The target is a DUF1828 domain-containing protein.

Target sequence: MKPTQELLSSVAQFFNASLQPSTTNADEIVTPLTDFIGDNINIYLSKLSAQQIQLDDDGYTLDNLSLMGIALSDTRKQIVKQICNQYQVTLSDDGVLYVKGSLSNFPLMKLNLTSAMLKIGDLYFTQRARVKNMFVEDVVAELKRSDLGGIPSSFQERTGIEYRYPYVVPQRQTHPLKVVDVINNLTNGIMMQSAFQFNDIRDNAEFDYRQPKFLLIYNDQMASPSKSALQIASDTGITPLPFSSKTAIEQALAE

Starting nanobody (numbered sequentially, not by an antibody scheme): EVQLLESGGGEVQPGGSLRLSCAASGFTFSDSYMSWYRQAPGKQREWVSTIFYKGQTFYAESVKGRFTISRDNAKNTLYLQMSSLRAEDTAVYYCATIDPRRRWDRDDVEEYWGQGTLVTVKP

Co-folded model of the target and the binder:
Amino acid sequence: MKPTQELLSSVAQFFNASLQPSTTNADEIVTPLTDFIGDNINIYLSKLSAQQIQLDDDGYTLDNLSLMGIALSDTRKQIVKQICNQYQVTLSDDGVLYVKGSLSNFPLMKLNLTSAMLKIGDLYFTQRARVKNMFVEDVVAELKRSDLGGIPSSFQERTGIEYRYPYVVPQRQTHPLKVVDVINNLTNGIMMQSAFQFNDIRDNAEFDYRQPKFLLIYNDQMASPSKSALQIASDTGITPLPFSSKTAIEQALAE
Amino acid sequence: EVQLLESGGGEVQPGGSLRLSCAASGFTFSDSYMSWYRQAPGKQREWVSTIFYKGQTFYAESVKGRFTISRDNAKNTLYLQMSSLRAEDTAVYYCATIDPRRRWDRDDVEEYWGQGTLVTVKP
Repeated sequence: MKPTQELLSSVAQFFNASLQPSTTNADEIVTPLTDFIGDNINIYLSKLSAQQIQLDDDGYTLDNLSLMGIALSDTRKQIVKQICNQYQVTLSDDGVLYVKGSLSNFPLMKLNLTSAMLKIGDLYFTQRARVKNMFVEDVVAELKRSDLGGIPSSFQERTGIEYRYPYVVPQRQTHPLKVVDVINNLTNGIMMQSAFQFNDIRDNAEFDYRQPKFLLIYNDQMASPSKSALQIASDTGITPLPFSSKTAIEQALAE
Repeated sequence: EVQLLESGGGEVQPGGSLRLSCAASGFTFSDSYMSWYRQAPGKQREWVSTIFYKGQTFYAESVKGRFTISRDNAKNTLYLQMSSLRAEDTAVYYCATIDPRRRWDRDDVEEYWGQGTLVTVKP
């Protein structure tokens, strides 16, 4: 049985064999780590002085998020900043992740920069976490077959916070505005949040013909709403509709 | 940042009354909705009552007619007036809110909770 020290040495030998300069760019270091799209993570070395170096990602991490359609909201910018602070990495105004230090600090600088790049890249999964709720896509596809002209829309409350819904049927003279929310796992907290949003929309908007209708389609194979959730819906004028009840959904949308 | 501090719990006889308070700070109280929850020993936390910023109120069926939720926006304080108390009302009572400045990301519901105040209705 090999001593633990010999096993740890094999890790160092693996990295020594795996880390090498790029064959096409001498300032580029190819790492054995891969990002969320499967590409090798590359870092770039710059000499700042005789004793000081910089490692950076050339903006690759944030560029990849942007290319994959992930906007850096104020919340996501704060998360990036927190991750940078955690790993002692700096984010430039141009979107470059970098770290500066001495030549002797290179192994730690490489570890910190690479760790920050991987953790920030995981913001891709915040949009992908909504893909775990593929139920929303299934419901919207079903609703589009109904030819009711619904589209994704948003509303602002009085504080300027935007509420987005996957399906909204525009108001007509004979038909009210219909706001449809789609929830895969309906909990009391989510029902209360939906009720607050709908109440805020109702109270802060003017409607010419009829009061808006608020429909909440939920995955009844995932969860059944509690008595409390149903009471909240009744008290706020939300119509909860199980997705398995296609006839009830069609009737509610036709009104 | 968000801080919720309950008070007013204690022991009471069946049929008695108590008033719970929740002092709030670290957010714009007047723009939020506020809730009371309770948790009896060995049971899951259950919703009791909610009040919206414009004063609309909601109650669990088990407390309707006996409990009254209210708020004082000038004092940043939430109240729960409890009357006709029964043994099954014995629980730790929590006040709670959701940060109204949360982005439109619907994957998580961020709730903020106080530490709770114990209400005991003696048999």

All structures and outcomes here are computed predictions, and none was measured in the lab.

The first candidate, R103T/D108Y, changed two CDR3 residues that had no lasting contact with the target. Predicted binding improved, and this became the parent. Thr103 stayed free and Tyr108 only grazed target Ile190, but binder Arg101, Arg102 and Asp107 gained hydrogen bonds to target Gln193, Ser194 and Asn184, respectively. The benefit was probably indirect, through the way the loop settled.

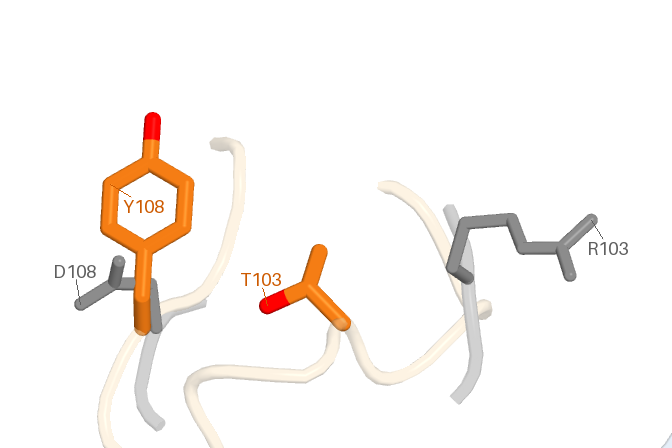
R103T/D108Y, with old side chains gray and new ones orange; target residues, otherwise blue, are too distant to appear. Dashes in these pictures mark polar contacts in a single prediction; a bond that most other predictions lack is treated as absent in the text.

F52W/R102S replaced CDR2 Phe52, which lay against target Met192, Ala195, Phe196 and Asn199, and CDR3 Arg102, which formed a salt bridge with target Asp181 and hydrogen bonds with Gln193 and Ser194. The complex was predicted to form less readily. Trp52 added target Thr236, but Ser102 only brushed Gln193 and the binder shifted. In this background, the extra packing may not have repaid the lost polar contacts.

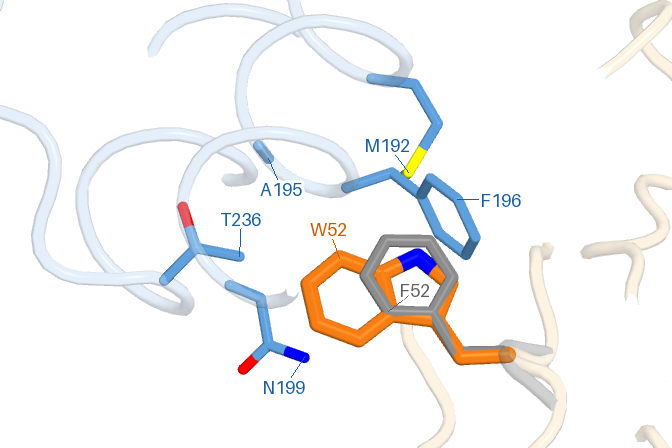
F52W beside target Met192, Ala195, Phe196, Asn199 and Thr236.

Y33I/Y53P removed two tyrosines. In CDR1, Tyr33 touched target Met192 and Phe196; in CDR2, Tyr53 touched target Arg158 and Phe196 and hydrogen-bonded to Asp200 and Asn204. For this variant, modelled binding improved, making it the parent. Ile33 kept Met192 and Pro53 kept Phe196. Compact nonpolar residues apparently sufficed on this hydrophobic helix face, though neither mutation was tested alone.

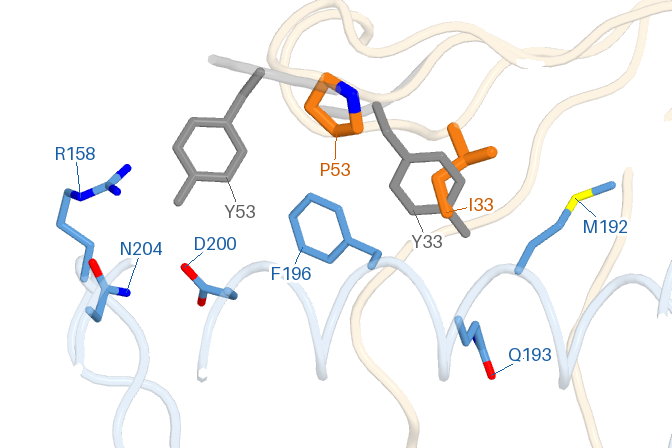
Y33I/Y53P with target Arg158, Met192, Phe196, Asp200 and Asn204.

P53L/F58T altered CDR2, where Pro53 rested on target Phe196 and Phe58 on target Asp235 and Thr236. The mutant was computed to be affinity-neutral and was not kept. Leu53 still met Phe196, while Thr58 lost Thr236 but hydrogen-bonded to Asp235, plausibly an even trade.

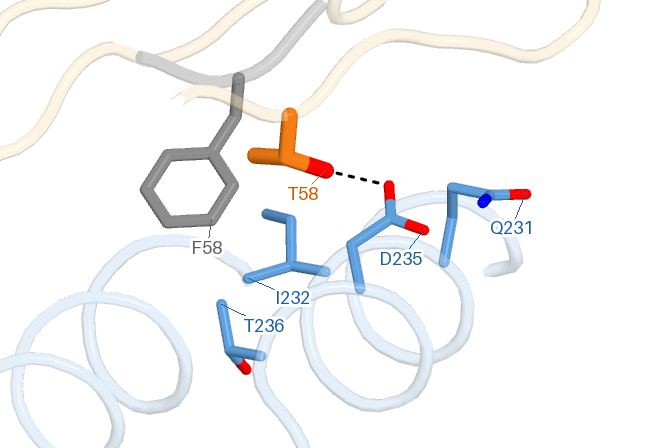
F58T near target Gln231, Ile232, Asp235 and Thr236.

P53T/P100M replaced two prolines that touched target Phe196; Pro100, in CDR3, also made a backbone hydrogen bond to target Gln197. With these mutations, the binder was expected to grip less well. Both new residues still reached Phe196, but binder Arg106 and Asp107 lost contacts with target Lys132 and Asn185, respectively. Without proline's rigidity, the loops may have been less well positioned.

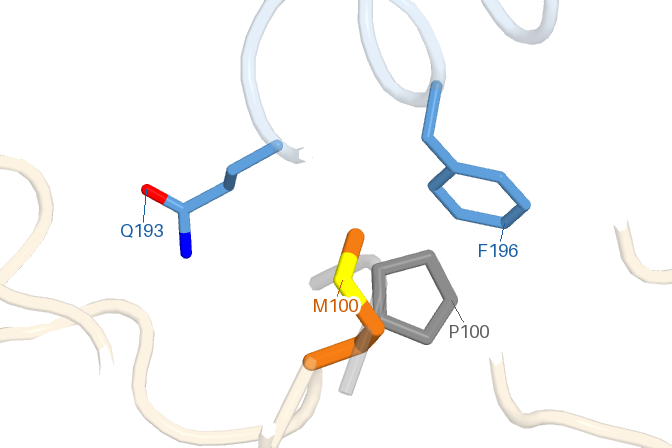
P100M alongside target Gln193 and Phe196.

I98R/R106S changed CDR3. Ile98 sat against target Gly189 and Met192, while Arg106 paired with target Asp181, hydrogen-bonded to the Arg164 backbone and lay against the like-charged Lys132. Predicted binding worsened. Arg98 kept only Met192, and Ser106 merely grazed Lys132. Either losing the salt bridge or placing a charge at a nonpolar spot could have been responsible.

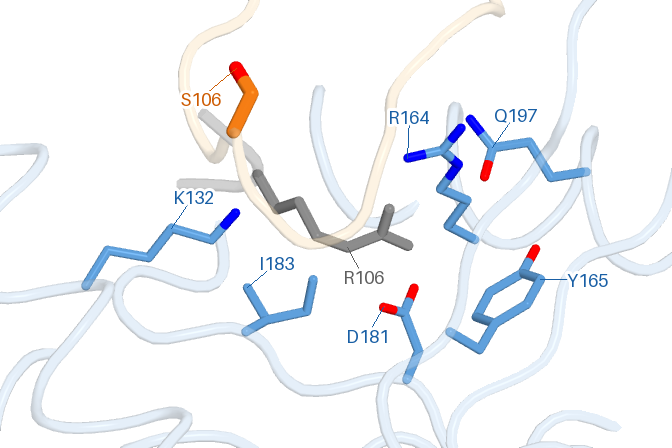
R106S with target Lys132, Arg164, Tyr165 and Asp181.

R101A/R102S/Y108V shortened three CDR3 side chains. Arg101 leaned on target Ile161, Arg102 engaged target Asp181, Gln193 and Ser194, and Tyr108 skimmed target Ile190. After these changes, the complex was expected to form less readily. The Ala101 backbone and Ser102 hydrogen-bonded to target Gln193 and Gln197, respectively, but this seemingly did not make up for removing both arginines.

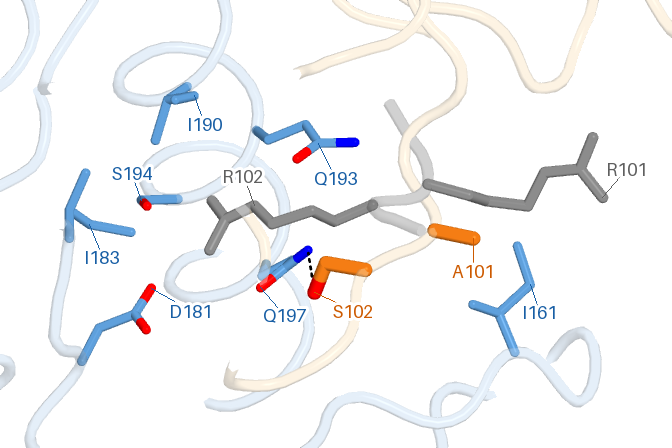
R101A/R102S amid target Ile161, Asp181, Gln193, Ser194 and Gln197.

In F52W/R102S/Y108D, the outgoing Phe52 touched target Ala195 and Phe196, Arg102 held its salt bridge to target Asp181, and Tyr108 grazed target Ile190. For this variant, predicted binding was essentially unchanged, and the parent stayed. Trp52 added target Met192, Asn199 and Thr236, Ser102 made a backbone hydrogen bond to target Gln197, and Asp108 found no stable partner. Broader aromatic packing may have balanced the losses.

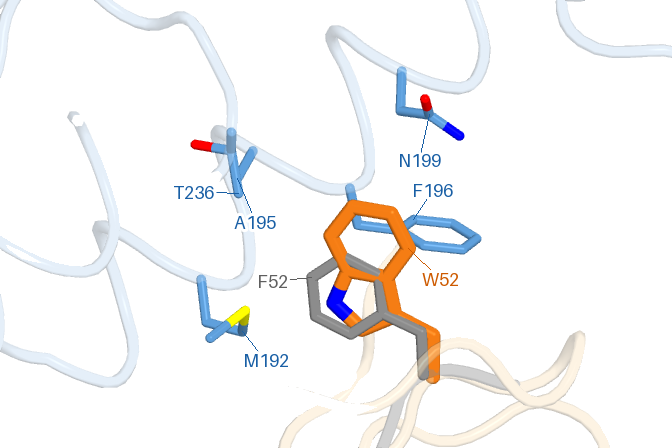
F52W among target Met192, Ala195, Phe196, Asn199 and Thr236.

I98V/P100E replaced Ile98, which contacted target Gly189 and Met192, and Pro100, which contacted target Phe196 and Gln197. The prediction classed it as affinity-reducing. The shorter Val98 hardly reached its partners, and Glu100 stayed on Phe196 without the backbone bond to Gln197. Looser packing and a carboxylate against an aromatic ring were both plausible costs.

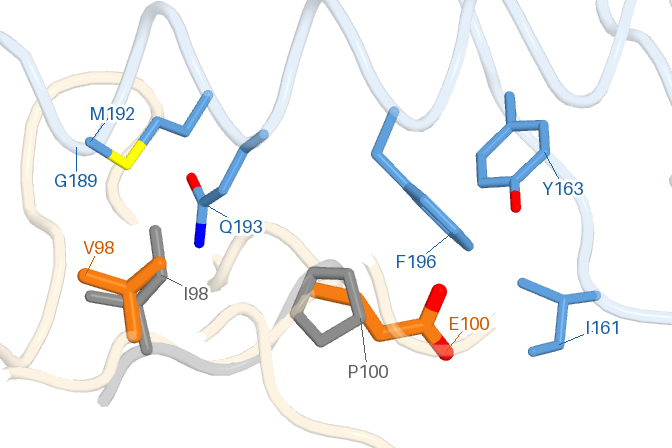
I98V/P100E with target Gly189, Met192, Gln193 and Phe196.

R101Q/Y108L changed the arginine resting on target Ile161 and the tyrosine skimming target Ile190. With this pair, the modelled grip weakened. Neither new residue held a contact, and the binder's Asp99 and Pro100 lost their backbone hydrogen bonds to target Gln193 and Gln197. Arg101 may have helped seat this stretch of CDR3.

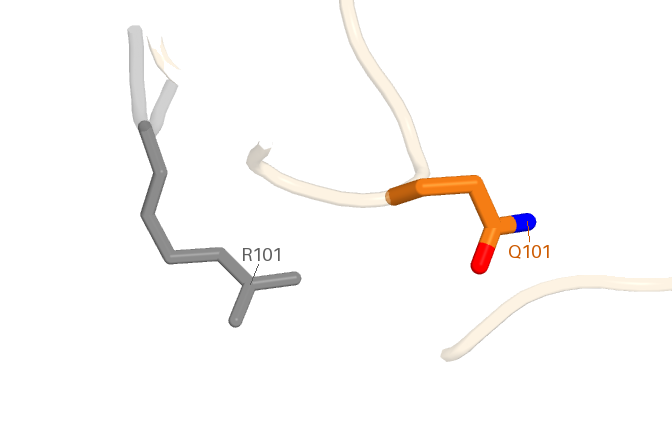
R101Q, with no target residue near enough to show.

R101K/R102S again replaced Arg101, on target Ile161, and Arg102, on target Asp181, Gln193 and Ser194. Predicted binding held, and the parent was retained. Lys101 lay against target Ile161 and Phe196 and formed a salt bridge with Glu157, while the Ser102 backbone bonded to target Gln193 and Gln197. Unlike alanine or glutamine, lysine preserved a long, positive side chain at 101, which probably explained the tolerance.

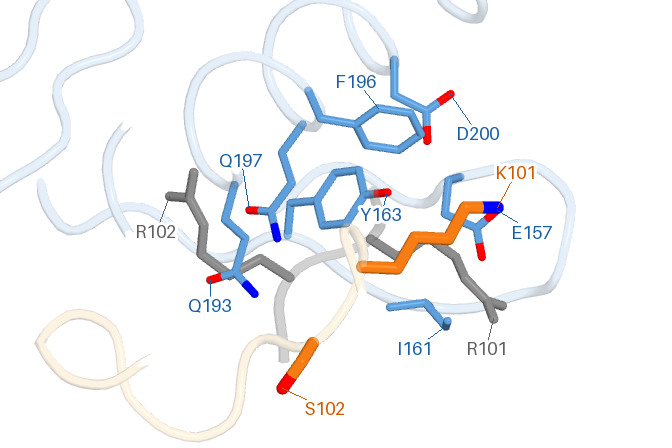
R101K/R102S near target Glu157, Ile161, Gln193, Phe196 and Gln197.

F52W/I98L/R102S changed Phe52, on target Ala195 and Phe196, Ile98, on target Gly189 and Met192, and Arg102, paired with target Asp181. The complex was predicted to form more readily, and this became the parent. Trp52 again added target Met192, Asn199 and Thr236, Leu98 kept Gly189, and the Ser102 backbone bonded to target Gln197. Binder Arg101 also gained a salt bridge to target Glu157. Since F52W/R102S had not helped in earlier settings, its value apparently depended on the surrounding residues, possibly including Leu98.

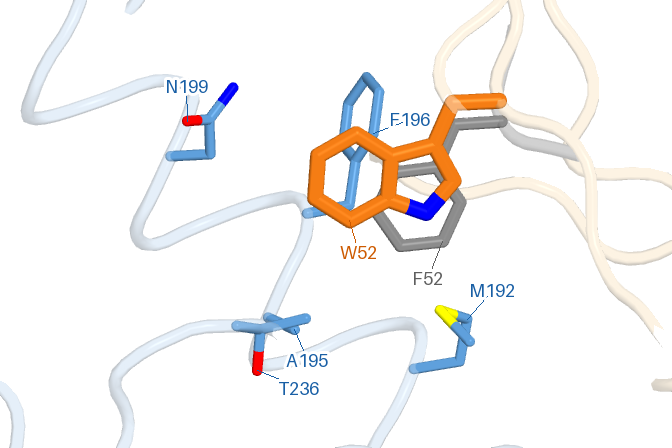
F52W against target Met192, Ala195, Phe196, Asn199 and Thr236.

S102N/D105E/D107V altered three polar CDR3 contacts: Ser102 with target Gln197, Asp105 in a salt bridge with target Lys132, and Asp107 with target Lys132 and Asn184. For this variant, computed binding deteriorated. Asn102 only brushed target Gln193 and Gln197, Glu105 had no lasting partner, and Val107 just grazed target Arg128. Binder Arg101 also lost Glu157. This network likely depended on geometry as well as charge.

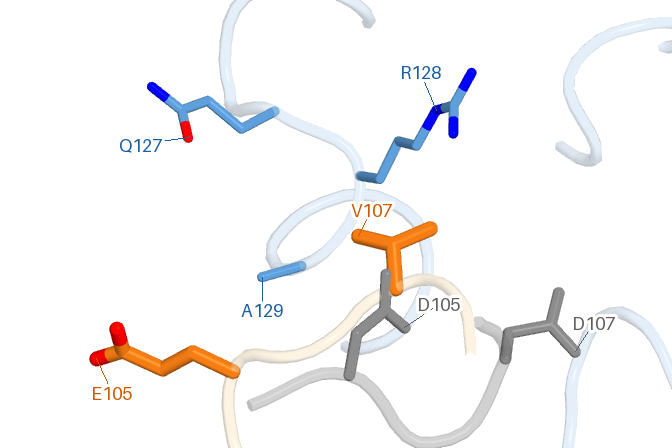
D105E/D107V with target Gln127, Arg128 and Ala129.

P53Y/R101S/W104S replaced Pro53, on target Phe196, and Trp104, which had no stable contact, along with Arg101, which now bridged target Glu157 and Asp200 while lying on Ile161 and Phe196. The mutant was predicted to be strongly affinity-reducing. Tyr53 reached target Arg158 and Phe196 and Ser104 brushed target Arg164, but Ser101 held nothing. Losing the arginine's salt bridges and packing was the likeliest cause, although it was not isolated.

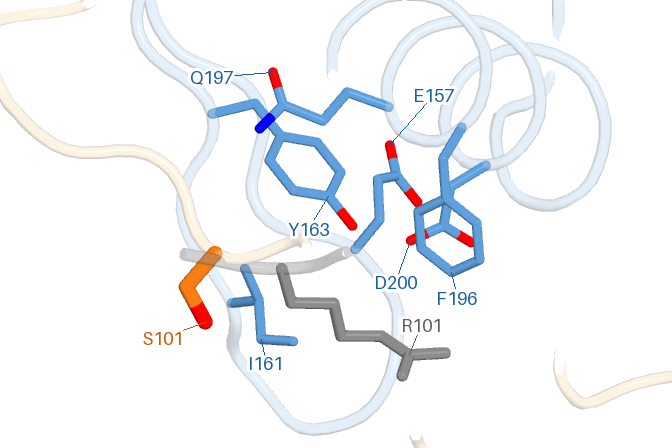
R101S with target Glu157, Ile161, Phe196 and Asp200.

The best design overall was therefore the F52W/I98L/R102S candidate. It carried Y33I/F52W/Y53P/I98L/R102S/R103T/D108Y relative to the start and was predicted to bind far better, with a confidently modelled interface.

Final sequence: EVQLLESGGGEVQPGGSLRLSCAASGFTFSDSIMSWYRQAPGKQREWVSTIWPKGQTFYAESVKGRFTISRDNAKNTLYLQMSSLRAEDTAVYYCATLDPRSTWDRDYVEEYWGQGTLVTVKP

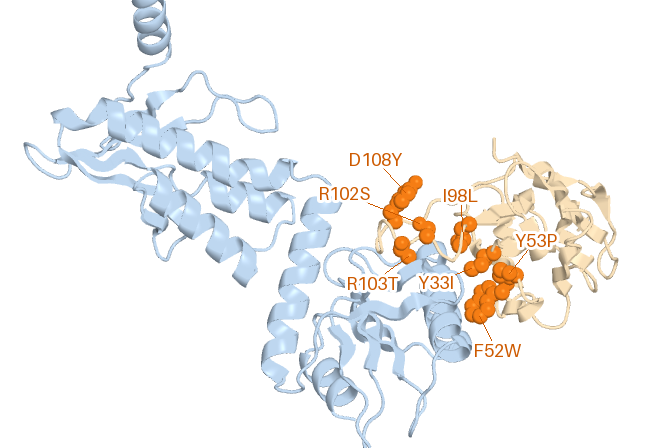
The final complex, with the target pale blue, the binder pale orange and mutated side chains as orange spheres.

For this target, the predictions favored nonpolar cover over the helix face bearing Met192, Ala195 and Phe196. The binder supplied a large aromatic at 52, compact Ile33 and Pro53, and Pro100, with Leu98 nearby on target Gly189. Binder Trp47 and Phe58 extended the packing toward target Ile232 and Thr236, although threonine appeared tolerable at 58.

Around that patch, they favored matched polar contacts from CDR3: a long, positive residue at 101 facing target Glu157 and Asp200, Arg106 facing target Asp181, and aspartates at 105 and 107 by target Lys132 and Asn184. Binder Ser102 suited only some backgrounds, while Thr103 and Tyr108 helped as a pair. The predictions disfavored candidates that removed the charge at 101 or 106, replaced Pro100, put arginine or valine at 98, or disturbed the two aspartates. Because every candidate combined mutations, these single-position preferences remain inferences.